User: My target is bacterial ribose-5-phosphate isomerase B: MKIAVACDHAGFSLKEEVKVFLKNEGHEILDFGTYDEESCDLSDYIYPAALAVAEGKAERGIFIDGVGYGSALIANKISGLYAAVCQDPFCAKLARSHSNTNVLCIGGKIIGSGIAMEIVNTWMTTEFLSEVDKYKKRVDKITEISEKHLKSLKSLEK

My starting design is a 64-residue minibinder: MKRKPEGKEYTRLEIMRVLHDYIHRKSAGMSSEEKEEFIRRELRKFKEAARSGKAQAFARRLLQ

Predicted starting complex, target first:
């Protein structure tokens, strides 16, 4: 699967570990940085990566900042992105299976690497339960809300 | 993103969109390894340009 990864300086170490894990699982990685631990502006790195997911250049995104909330806020402002901050594998399972998230956010200052790889693995290997009517309808309502309140990606290109 | 007239500045988010579009356009047909290295090089160039006060010139070059 083609996966966009991005981080700020607080998520850099964990992003590099996640990238190795994903490559070992046979995924293609688009790494939007950052590329060191020098302090930086989260949006400079998350925004291009989020656009790659929104435009279909990557199928999913995994974004890592200090606690994950900034990355999720940014991603969820872009039409077509459904981002969740996951603190454990159960959250990751439900973020996929119930909510059909296409962006995973992890806190690099919060989550140790062992648990982080379990979160990533669970999130990457859990299918959306699209055949369960209530989950499908709930996601469809979120899409309707997004279409009402967010500009479409095509309108932003003009 | 269309080129702005001389004297008008791009916001940081506009520059990141210009860079995103440039990366996508120029990396078409690259292998995964080549694409990863290309993205890394272009983001390093952006970081250097931003640090040295040259982010506007950087964006304009990518839009040529």

How does it sit on the target?

Advisor: On the binder's first helix, L13, M16 and H20 lie against a patch including target Y47, P48 and L51, while R12 and R17 form salt bridges with target D44 and E55. On its second helix, I39 and L43 meet target F32, and E36 pairs with target K19 and K23.

All structures and outcomes here are computed, with no experimental confirmation. Each variant is compared with the baseline, the best design so far.

User: Would E36->F mature the binder's affinity?

Advisor: No, predicted affinity falls. Phenylalanine cannot form glutamate's salt bridges with target K19 and K23. That may explain the loss, though the variant has no reliable pose to inspect.

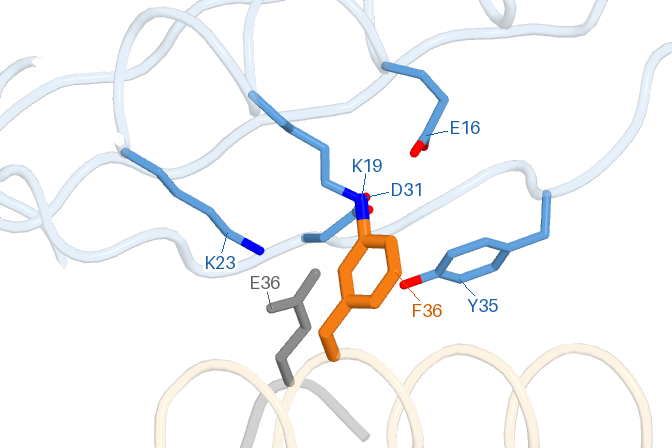
E36->F, with the old side chain gray, the new one orange, and target residues including K19 and K23 blue. Each close-up shows one of several predicted models, with close polar atoms joined by dashes; the description keeps to bonds found in a majority of the models.

User: Does R17->H improve recognition of the target?

Advisor: No, predicted recognition is about the same. Histidine still rests against target L51 but gives up the salt bridge to E55, suggesting that this bridge is dispensable.

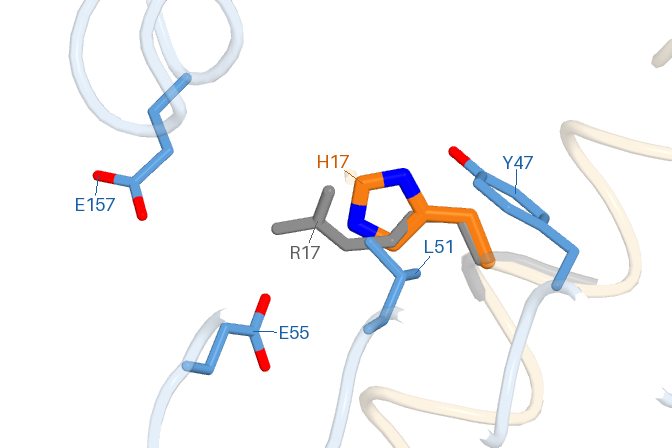
R17->H beside target Y47, L51 and E55.

User: Does E36->Y strengthen the binder's hold?

Advisor: No, modelled binding weakens. The pose is uncertain, but tyrosine, like phenylalanine, puts a bulky neutral ring where an acid complemented the target's lysines.

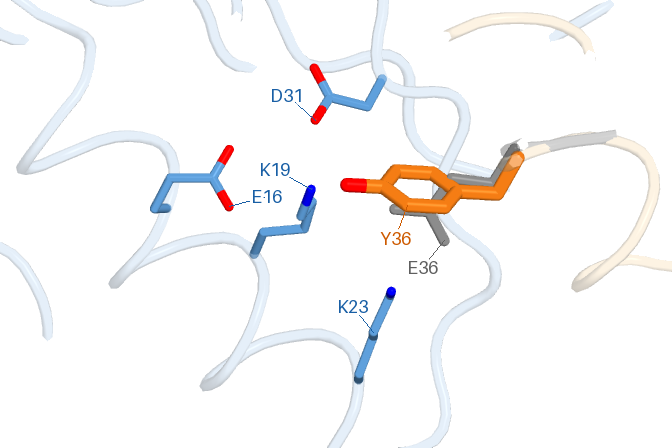
E36->Y laid onto the baseline pose, near target K19, K23 and D31.

User: Imagine a variant with both R12->Y and R17->M. How would its affinity compare?

Advisor: Predicted affinity is comparable. Binder Y12 replaces the salt bridge to target D44 with hydrogen bonds to S43 and D44. Binder M17 leaves target L51 and E55 for Y47, and binder H20 loses some contacts. The gains and losses may cancel.

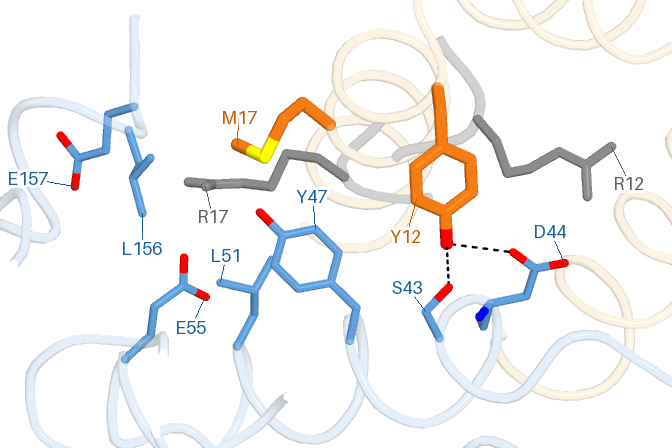
R12->Y and R17->M with target S43, D44, Y47, L51 and E55.

User: Explain what R40->I does to binding.

Advisor: It leaves computed binding essentially unchanged. Either side chain reaches from the second helix to target Y35. Removing the positive charge near target K19 brings no net benefit, and binder S32 loses contact with target E28.

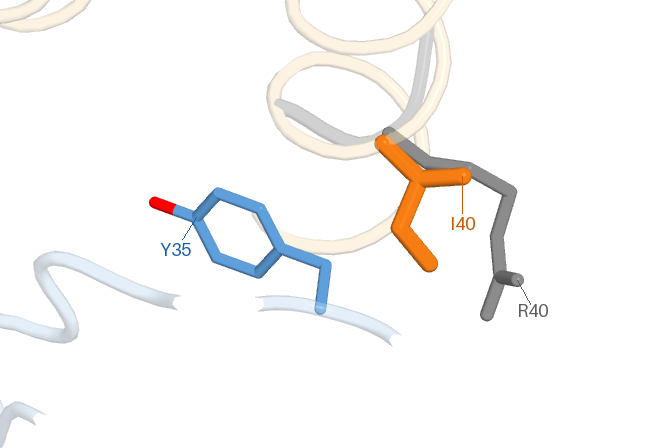
R40->I beside target Y35, with the old binder laid onto the new pose.

User: Could L13->D with M16->R boost binding?

Advisor: No, binding is predicted to drop sharply, and no dependable pose emerges. The pair puts charges where hydrophobic side chains covered target Y47 and P48. Burying charge is costly, though this variant cannot apportion the blame.

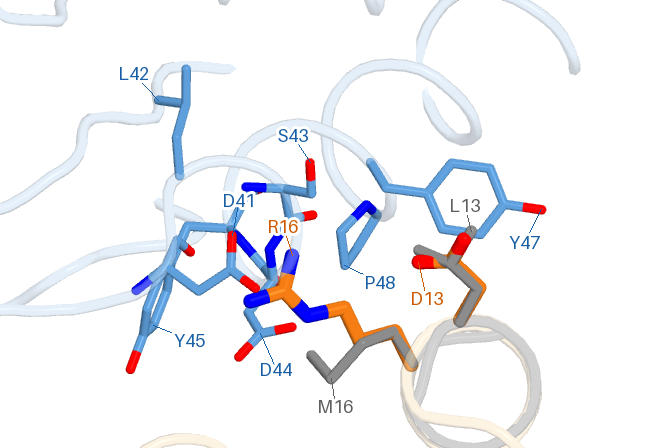
L13->D and M16->R laid onto the baseline pose, near target D44, Y47 and P48.

User: Would M16->K count as affinity maturation?

Advisor: No, it severely erodes predicted affinity. Methionine fits against target D44 and P48, whereas the lysine variant cannot be placed reliably. Despite the nearby acid, this site seems to need an uncharged side chain.

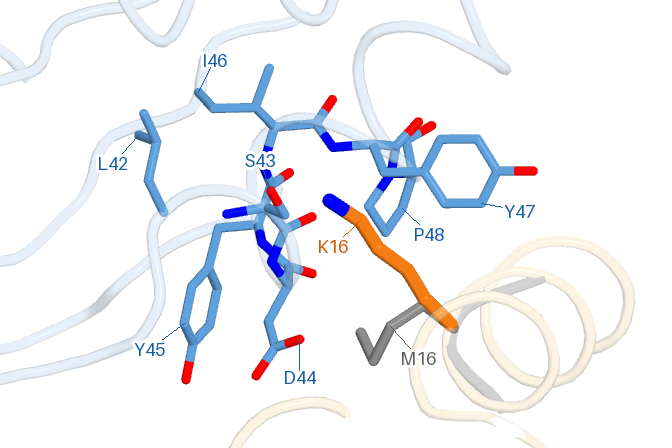
M16->K laid onto the baseline pose, among target D44, Y45, Y47 and P48.

User: Does R40->Y give better recognition?

Advisor: No, modelled recognition hardly changes. Tyrosine keeps arginine's contact with target Y35. The pose shifts, bringing binder M16 to target Y45 and moving binder H20 from target L51 and A52 toward F32, with no apparent advantage.

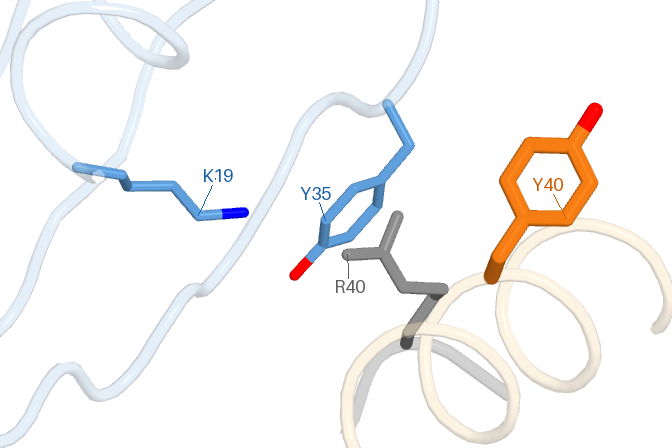
R40->Y with target K19 and Y35.

User: Does M16->R alone tighten the hold?

Advisor: No, predicted binding is far weaker, with no trustworthy pose. This substitution is damaging even without L13->D. As with lysine, a charged group probably cannot replace methionine's nonpolar contact around target P48.

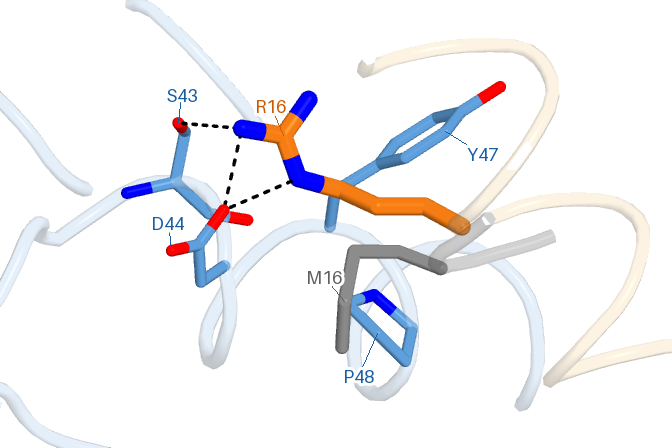
M16->R near target S43, D44, Y47 and P48.

User: Suppose the only difference is L13->Y. How does affinity compare?

Advisor: It is predicted to be lower. Leucine nestles against target Y47, and a larger, more rigid side chain may fit poorly there. The variant's pose is too uncertain to confirm that.

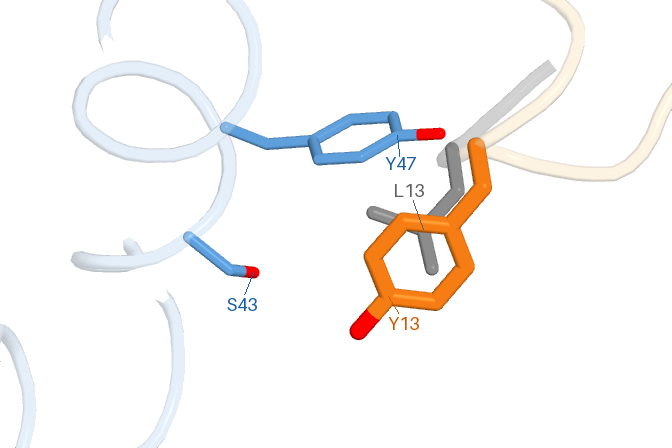
L13->Y beside target S43 and Y47.

User: What do R17->Y and S32->N together do to binding?

Advisor: Computed binding stays about level. Binder Y17 keeps contact with target L51 and swaps the E55 salt bridge for a hydrogen bond. Binder N32 loses serine's hydrogen bond to target E28 and only grazes K23. The pose also shifts, separating binder R12 from target D44.

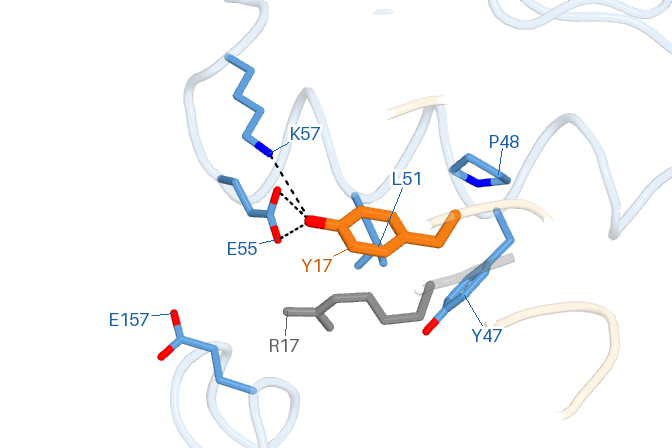
R17->Y with target Y47, P48, L51 and E55.

User: Could R12->H boost binding?

Advisor: No, it is expected to reduce binding. Histidine is shorter and mostly neutral, so it may fail to reproduce arginine's contact with target D44. There is no reliable pose to check.

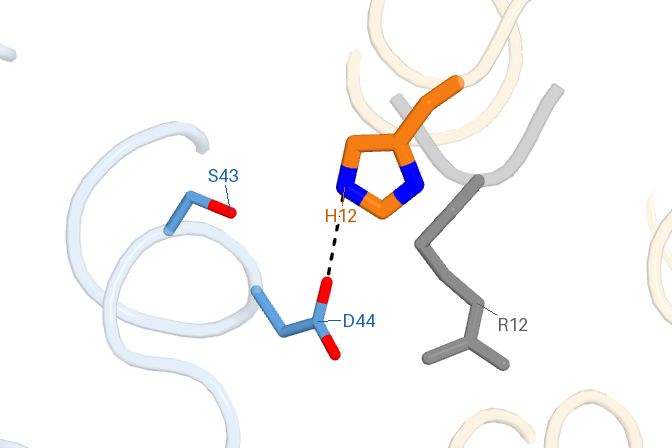
R12->H beside target S43 and D44.

User: Would R17->N mature affinity?

Advisor: No, predicted affinity stays flat. Asparagine loses the bridge to target E55 and merely brushes P48 and L51, again suggesting that arginine contributes little here.

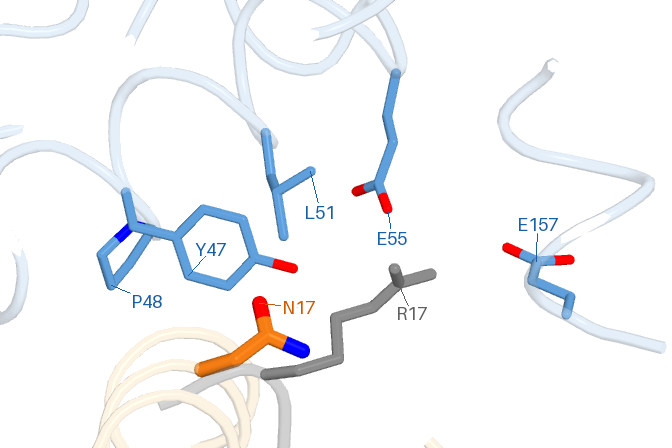
R17->N near target P48, L51 and E55.

User: Does E36->D improve recognition?

Advisor: Yes, predicted recognition improves, and this variant becomes the baseline. The shorter acid keeps the salt bridge to target K19, loses the one to K23, and settles against Y35 with a hydrogen bond, although target acids E16 and D31 are close.

The pose shifts: binder M16 moves from target P48 to Y45, binder H20 hydrogen-bonds to the backbone of target F32, and binder R12 loses its salt bridge. Keeping the charge on a shorter side chain may allow a better fit.

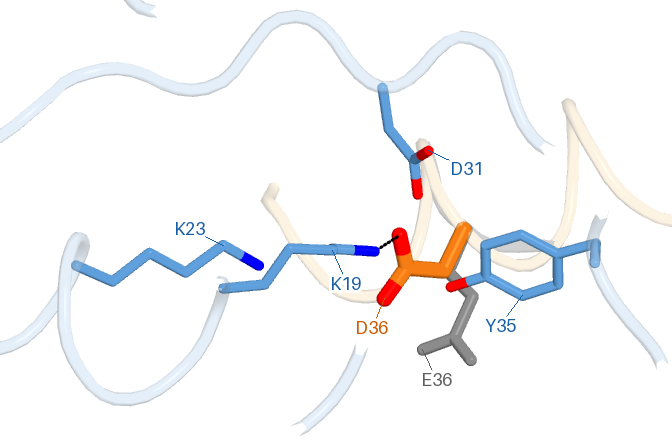
E36->D near target K19, K23, D31 and Y35, with the old binder laid onto the new pose.

User: On that baseline, do R12->N and R17->Y strengthen the hold?

Advisor: No, modelled binding is much weaker. Binder R12 only skimmed target D44, and N12 makes no lasting contact. Binder Y17 again meets target L51 and E55, while binder R51 loses its salt bridge to target E38. The earlier tolerance of Y17 casts suspicion on N12, but neither substitution is isolated, and the contacts hardly explain so large a drop.

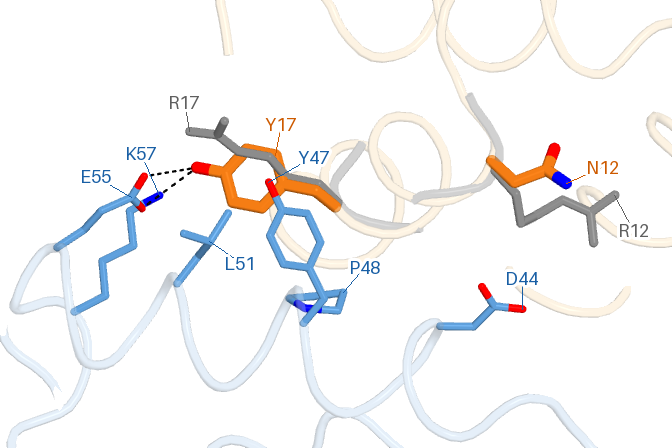
R12->N and R17->Y with target D44, L51 and E55.

User: Imagine changing only R51->Y. How would affinity compare?

Advisor: Predicted affinity is lower than the baseline's. Arginine on the second helix forms a salt bridge with target E38, which tyrosine scarcely reaches. Losing that charge pair is the likely cause.

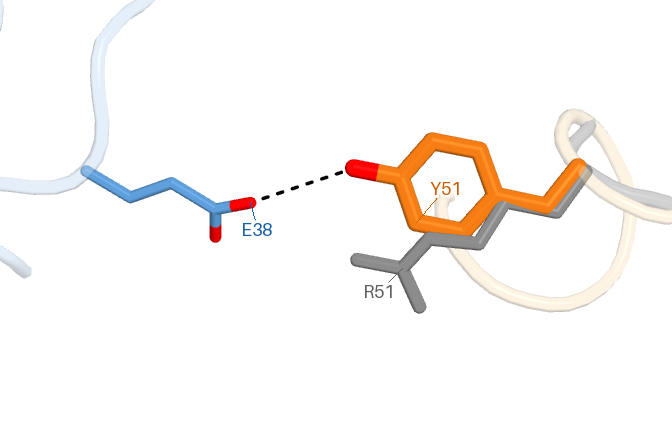
R51->Y beside target E38.

User: Explain what R17->I with I39->G does to binding.

Advisor: The pair greatly enhances predicted binding, and both substitutions join the baseline. Binder I17 gives up the bridge to target E55 and lies across Y47, P48 and L51, a surface suited to a branched hydrophobic side chain. Binder I39 touched target D31 and Y35, whereas G39 only grazes Y35.

Binder H20 also gains a hydrogen bond to target Y35 as binder D36 loses its own. Better packing at binder position 17, extra room at 39, or both could account for the gain.

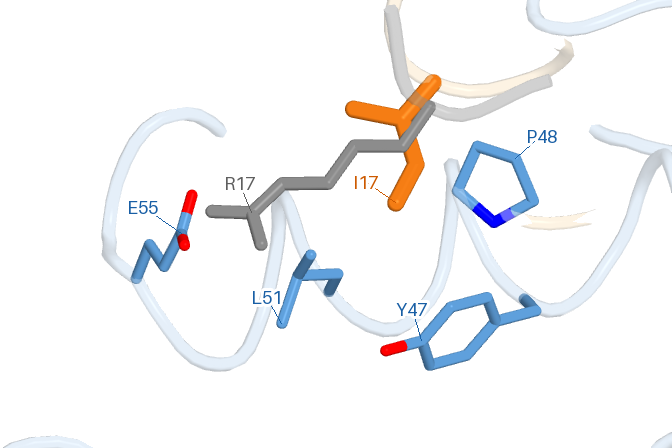
R17->I with target Y47, P48, L51 and E55.

User: Could H20->M boost binding?

Advisor: Yes, binding is predicted to rise, and the substitution is kept. Histidine made hydrogen bonds to target Y35 and the F32 backbone. Methionine instead tucks against target F32, Y35 and Y45, an aromatic cluster that plausibly prefers a flexible, nonpolar partner.

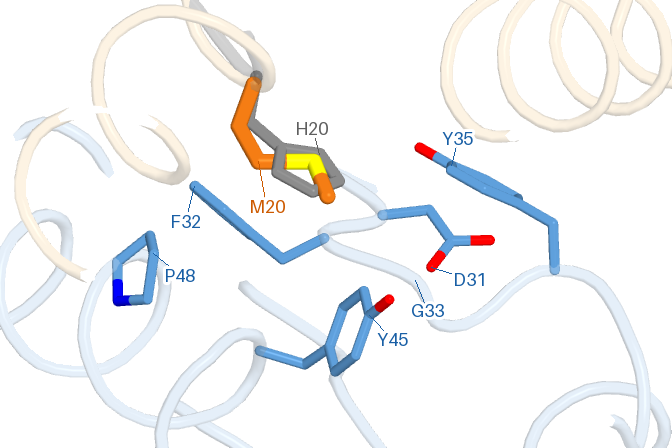
H20->M among target F32, Y35 and Y45.

User: Which design ranks best overall?

Advisor: The one combining R17->I, H20->M, E36->D and I39->G, which ranks far above the start and has a confidently predicted interface: MKRKPEGKEYTRLEIMIVLMDYIHRKSAGMSSEEKDEFGRRELRKFKEAARSGKAQAFARRLLQ

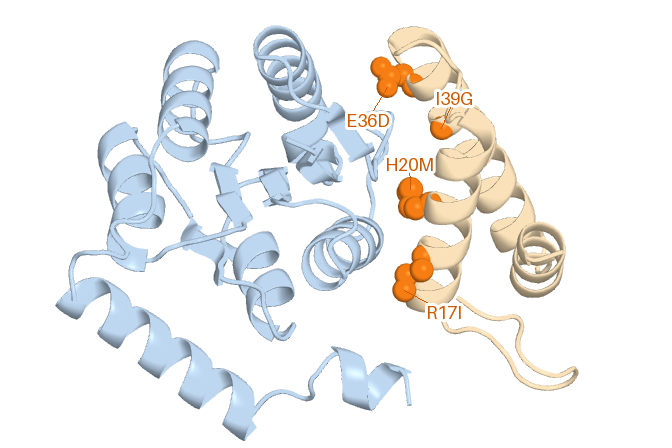
The final complex, with the target pale blue, the binder pale orange, and side chains that differ from the start as orange spheres.

User: What does this target want from a binder?

Advisor: The predictions favor a hydrophobic face on the first helix, with L13, M16, I17 and M20 covering target F32, Y35, Y45, Y47, P48 and L51, supported by L43 on the binder's second helix. Binder I17 and G39 are favored as a pair, with their separate contributions unknown.

Around that core, the predictions favor complementary charges: a short acid at binder position 36 for target K19, and arginine at binder positions 12 and 51, near target D44 and E38. Binder Y12 is also tolerated alongside M17, and binder position 40 accepts arginine, isoleucine or tyrosine against target Y35.

In the binder, they argue most clearly against a positive charge at 16. They also disfavor aromatic rings at 36, tyrosine at 13 or 51, and histidine or possibly asparagine at 12.